Changes to a minibinder against translation initiation factor IF-3

A phenylalanine stands out from one helix of translation initiation factor IF-3, the target here. The site around it takes in aliphatic and acidic side chains, then extends across strands to a loop rich in arginine. The binder is a helical miniprotein of 88 residues. All structures and binding outcomes here are computed, not measured.

Target sequence: MRAIDETGKNLGEMGLEDAFKIAEERRLDVIEIAPTANPPVVKIMDFGKFKYDEARKEREHRPKEKHVSEVKMLRIGFKTGRHDLELRAKQSEEFLAEGHKVKVDMVLRGREKALRDFARKRFAEFLALIPGHALEQGIKATPHGFTAILKRA

Starting binder: SAEEELRRIIMEFAEERRRFGLYSAVEHARDLLLSMMEEEFGEESEAVEEAERLLRSEEFLEALYGDPERALELFRELRERYLRERAQ

At the start, binder L22, Y23, V26 and L61 surround that phenylalanine, target F20. Binder D31, E38, E39 and E52 supply negative charge to target R109 and K113. Each step alters the working design, meaning the best binder so far.

Step 1 is L22M, which, if tested, should come out far behind the starting design. Binder L22, early in helix 2, rests against target F20, V30 and E32 and shares a backbone hydrogen bond with V30. With methionine, the binder cannot be placed reliably. A more flexible side chain may anchor this particular sequence less well.

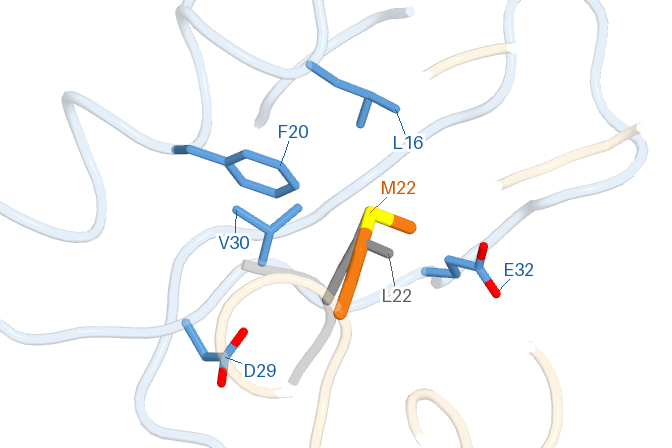
L22M near target F20, V30 and E32, with the old side chain gray, the new one orange and target residues blue. In every panel, a dashed line is a polar contact in that particular model; the discussion ignores those that don't recur across predictions.

Step 2 is binder F20Y, and the predicted call is no real difference. This loop residue lies against target M73 and L74. Tyrosine keeps those contacts and adds hydrogen bonds to their backbone, perhaps only replacing bonds otherwise made to water. The starting design stays.

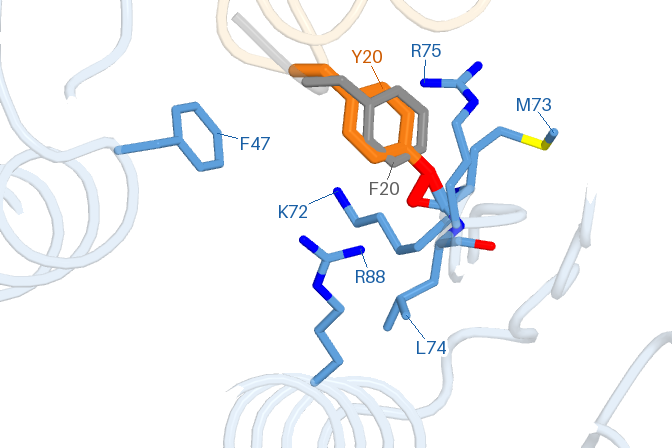
Binder F20Y near target M73, L74 and R75.

In step 3 the binder carries R56E, which is predicted to underperform the working design by a wide margin. Binder R56, in helix 3, only grazes target E17 and E24, and the variant has no dependable placement. Repulsion between the new glutamate and those acids is a likely cause, so arginine stays.

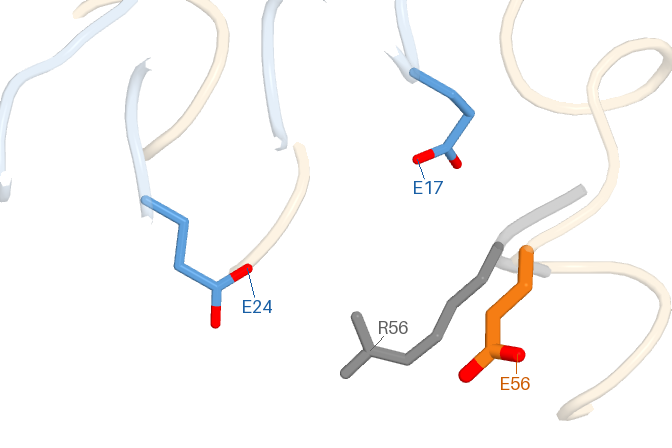
R56E near target E17 and E24.

Step 4, Y65Q, should fall far behind the working design if tested. Binder Y65, in helix 4, covers target M1 and L16 and hydrogen bonds to target E32. No convincing complex emerges with glutamine, which can form hydrogen bonds but presumably cannot replace the ring's nonpolar surface.

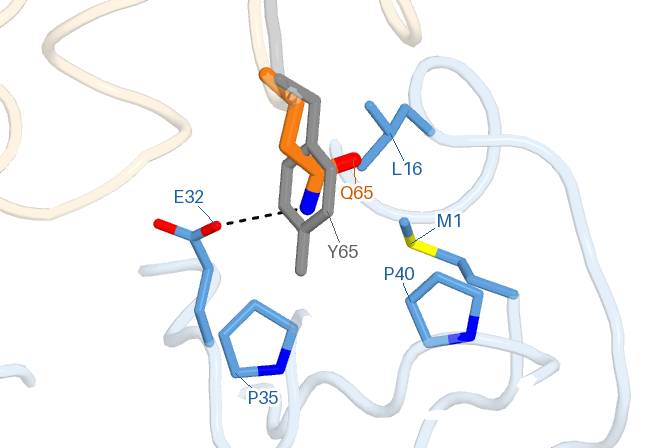
Y65Q near target M1, L16 and E32.

Step 5 is F20E+L22M+E27R, and the predicted call is better. Binder E20 trades the phenylalanine's contacts with target M73 and L74 for a salt bridge to target R75. Binder M22 keeps the leucine's contacts and also reaches target L16, while position 27 has no lasting contact before or after. Elsewhere, binder R30 and R56 pair with target E17. Methionine did badly alone, so its effect evidently depends on its companions. The new charge pairs may help, but no single change can take the credit. All three enter the working design.

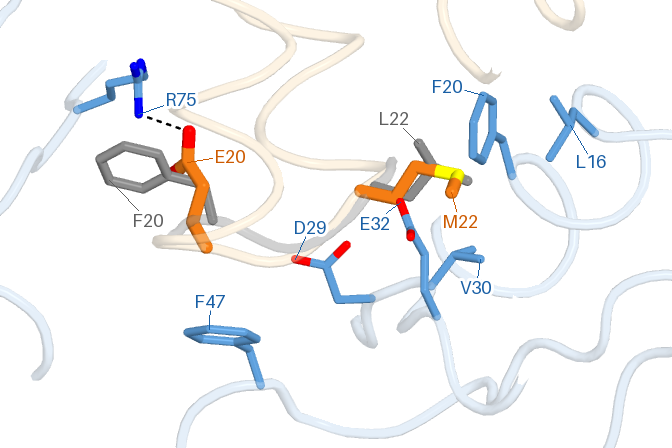
Binder L22M and F20E near target L16, F20, V30 and R75.

In step 6 the binder carries G21H+R30K, which is expected to bind far less well than the working design. Binder G21 sits in a loop just within reach of target D29, V30 and F47, and binder R30 pairs with target E17. The variant's position on the target is uncertain. Histidine may crowd the loop, or lysine may lack arginine's reach.

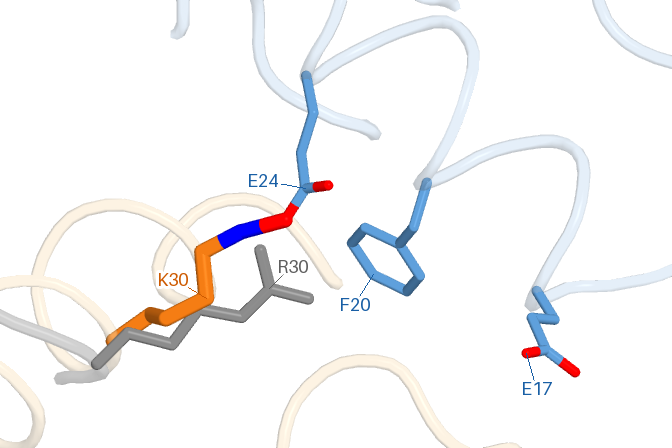
R30K near target E17, F20 and E24.

Step 7, E16W+L61W, should trail the working design badly if tested. Binder E16, in helix 1, forms a salt bridge with target R75, and binder L61, in helix 4, fits among target L16, E17 and F20. With both tryptophans, no reliable complex is found. Excess bulk at 61 is plausible, though the lost charge could contribute.

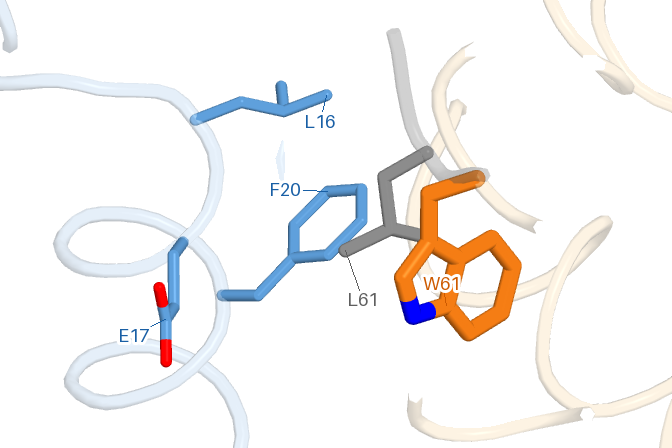
L61W near target L16, E17 and F20.

Step 8 is Y23V+D31Q+E39W, and the predicted call is far worse. Binder Y23 lies over target F20, E24 and V30, while binder D31 and E39 pair with target R109 and K113 respectively. The variant settles into no clear position. Stripping a ring and two charges from helix 2 probably weakens both ends of the interface.

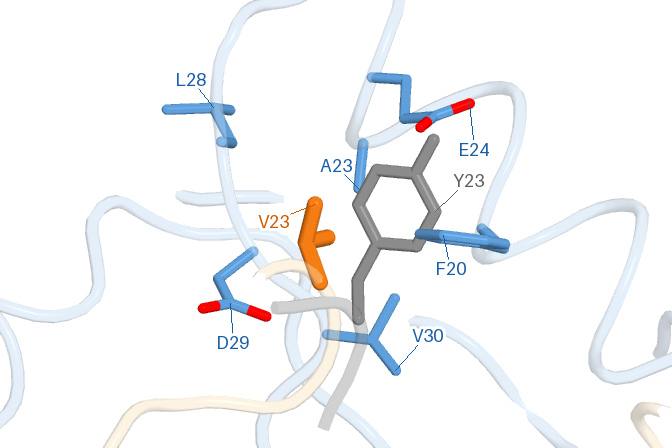
Y23V near target F20, E24, D29 and V30.

In step 9 the binder carries V26Y, which is predicted to outperform the working design. Valine and tyrosine both contact target F20 from helix 2, and the larger aromatic side chain may cover that ring more fully. Binder Y23 also gains contact with target A23 and D29. The improvement comes even though binder R30 and R56 lose their salt bridges to target E17. Y26 is carried forward.

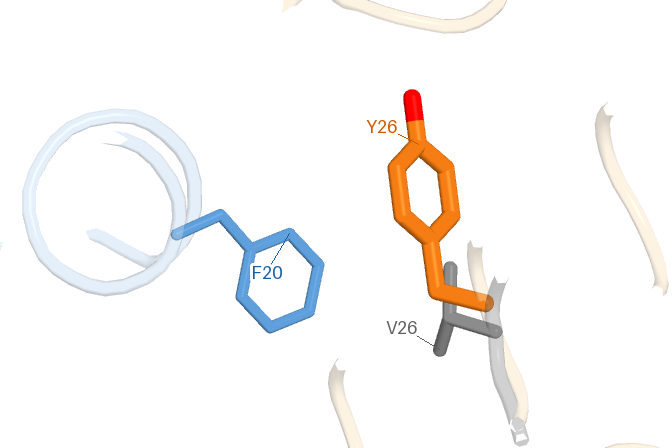
V26Y beside target F20.

Step 10, L32D+E62P, should come out behind the working design if tested. Binder L32 leans on target V107 and H144. Aspartate instead pairs with target R75, while binder E16 and E20 lose their bridges to that arginine, suggesting that nonpolar contact is given up merely to swap charge partners. Binder E62 only brushes target L16, and proline, which makes no steady contact, may disturb helix 4. Neither change is kept.

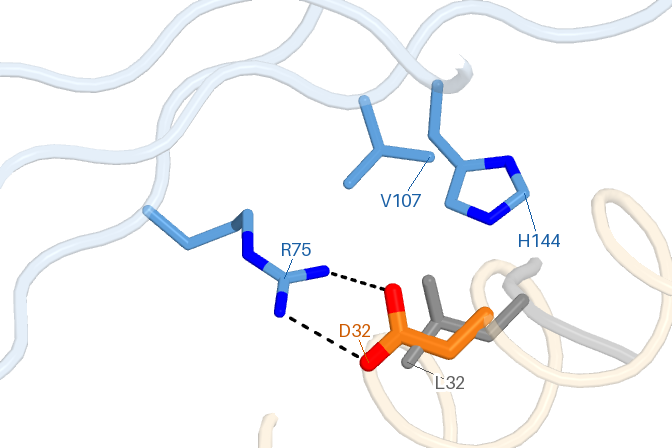
L32D near target R75, V107 and H144.

Step 11 is M11R+M36A, and the predicted call is better. Binder position 11, in helix 1, has no persistent target contact in either form, and position 36, in helix 2, stays at the fringe of target H144. Elsewhere, binder Y65 gains target F20 and loses M1, binder E58 regains target L16, and binder E16 loses its bridge to target R75. These contacts do not clearly explain the gain. Both changes join the working design.

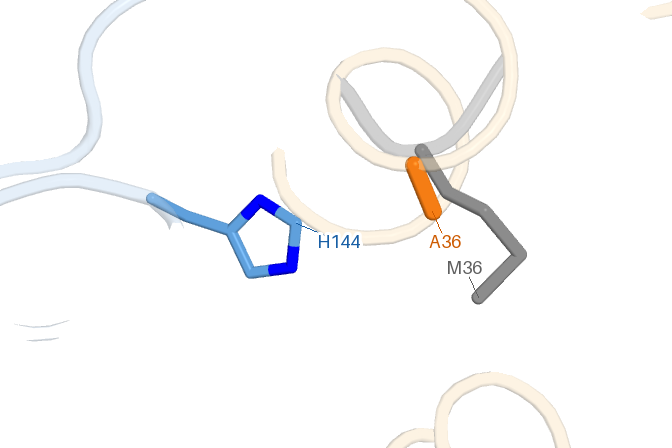
M36A near target H144.

In step 12 the binder carries E16R+Y23D+H28K, which is predicted to underperform the working design severely. Binder E16 is now marginal, near target M73 and K103, but binder H28 hydrogen bonds to target R75, and binder Y23 spans target F20, A23, E24 and D29. No trustworthy placement results. Aspartate among acids and new positive charges near basic residues could all repel, compounding the loss of the tyrosine ring.

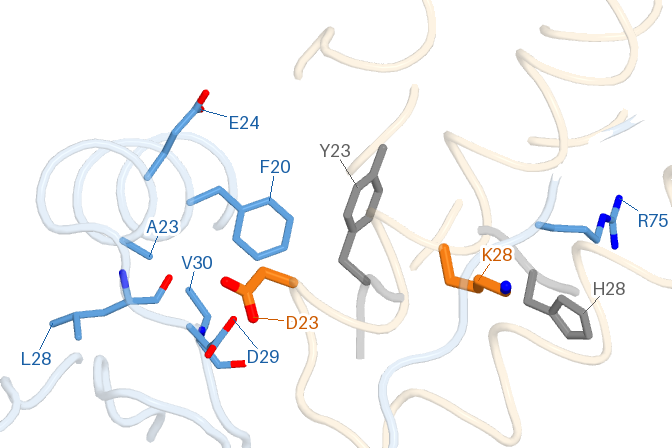
Y23D and H28K near target F20, E24, D29 and R75.

Step 13, E20Q+Y23R+S35A, should land far behind the working design if tested. Binder Q20 still touches target M73 but has no salt bridge to R75. Binder R23 keeps much of the tyrosine's packing, yet hydrogen bonds to the backbone of target L28 instead of to E24. Binder A35 lacks the hydroxyl that bonded to target K113 and H144. With packing largely preserved, the lost polar contacts are the likelier cost.

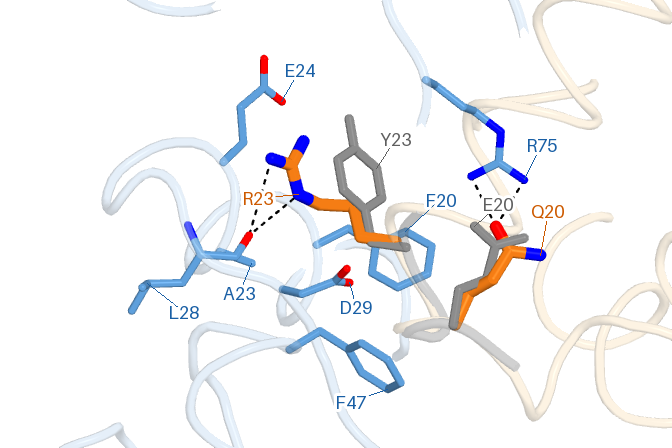
Y23R and E20Q near target F20, E24, L28 and R75.

Step 14 is E52Q+L61K, and the predicted call is far worse. Glutamine at binder position 52, in helix 3, gives up the salt bridge to target R109. Lysine at 61 retains target F20 but loses L16 and E17, and nearby binder E58 lets go of target G15 and L16. Either the missing acid or a charge in a nonpolar seat could be responsible.

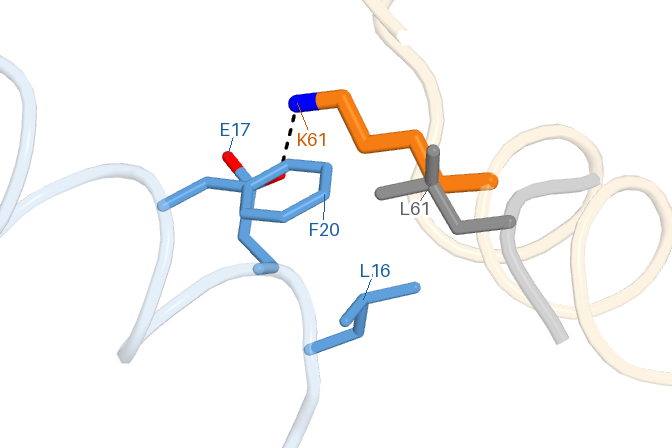
L61K near target L16, E17 and F20.

In step 15 the binder carries E5D+E43R+L61I, which is expected to bind less well than the working design. The shorter binder D5 loses the hydrogen bond to target H144. Binder R43 leaves target G110 and R111, where the glutamate rested, possibly through charge repulsion. Binder I61 keeps the leucine's partners, although binder E58 loses its bond to the backbone of target L16. Several modest losses may add up.

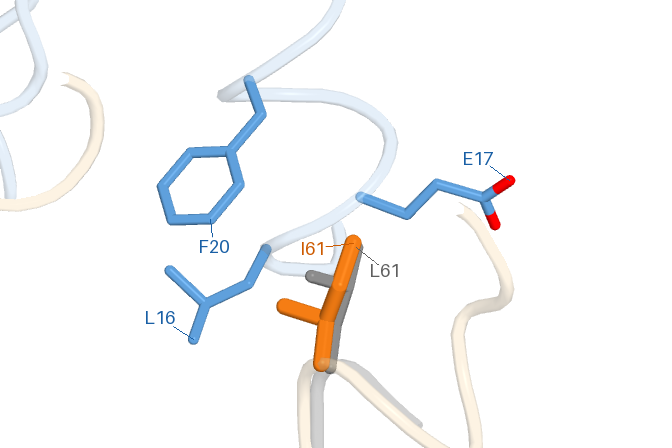
L61I near target L16, E17 and F20, with the old binder laid onto the new pose.

Step 16, E38Y, should finish far behind the working design if tested. From helix 2, binder E38 bridges target R109 and K113 and hydrogen bonds to the backbone of G110. Tyrosine holds none of these. The binder shifts, losing the bond from its E5 to target H144 and those from its E20 and H28 to target R75. This carboxylate appears to help position the whole binder.

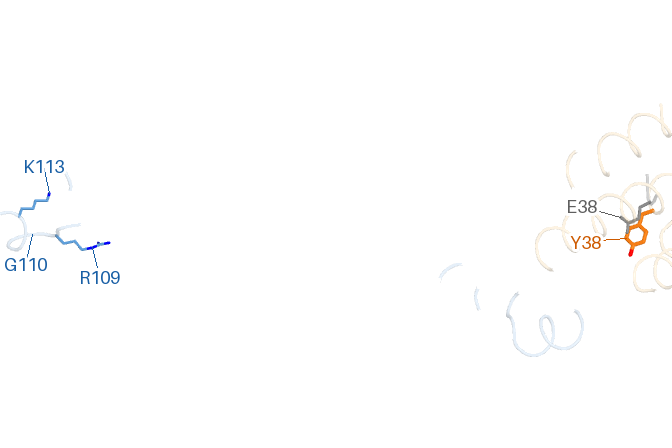
E38Y near target R109, G110 and K113.

Step 17 is G21A, and the predicted call is far worse. Alanine turns the binder loop's faint contact with target F47 into direct packing, so the contacts alone do not explain the drop. Glycine may allow a backbone turn or close approach that other residues hinder, which would also fit the histidine result in step 6.

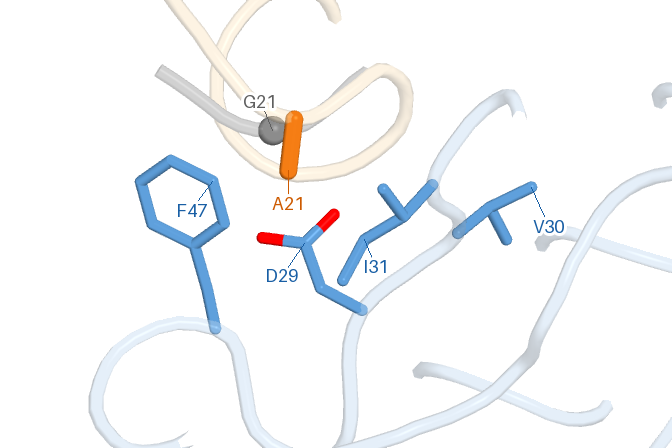
G21A near target D29, V30 and F47.

The best design overall comes from step 11 and carries M11R+F20E+L22M+V26Y+E27R+M36A. It is predicted to bind far better than the start, with a confidently modelled interface.

Final binder: SAEEELRRIIREFAEERRREGMYSAYRHARDLLLSAMEEEFGEESEAVEEAERLLRSEEFLEALYGDPERALELFRELRERYLRERAQ

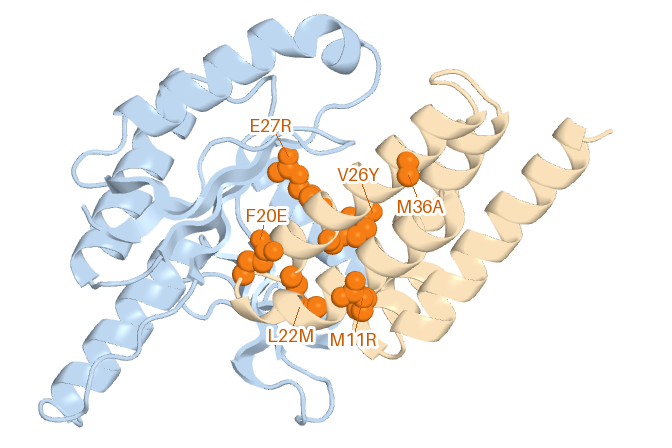
The final complex, with the target pale blue, the binder pale orange and side chains that differ from the start as orange spheres.

The predictions favor a binder that encloses target F20 with nonpolar and aromatic side chains: tyrosines at binder positions 23, 26 and 65, and leucine at 61. Single changes support the rings at 26 and 65, while the evidence for 23 and 61 comes from combined changes. Binder position 22 pairs its backbone with target V30, and accepts methionine only in designs that also carry E20 and R27.

Along the target's basic surface, they favor acids: binder E38 most clearly, with D31, E39 and E52 around target R109 and K113, and binder E20 facing target R75. The favored design also keeps binder H28 and S35 for hydrogen bonds and a nonpolar L32 against target V107. The predictions argue against replacing the binder's glycine at 21, putting an acid at 56 opposite target E17 and E24, or trading away the carboxylate at 38. Less directly, they disfavor charge at 23, 32 or 61, and extra bulk at 61.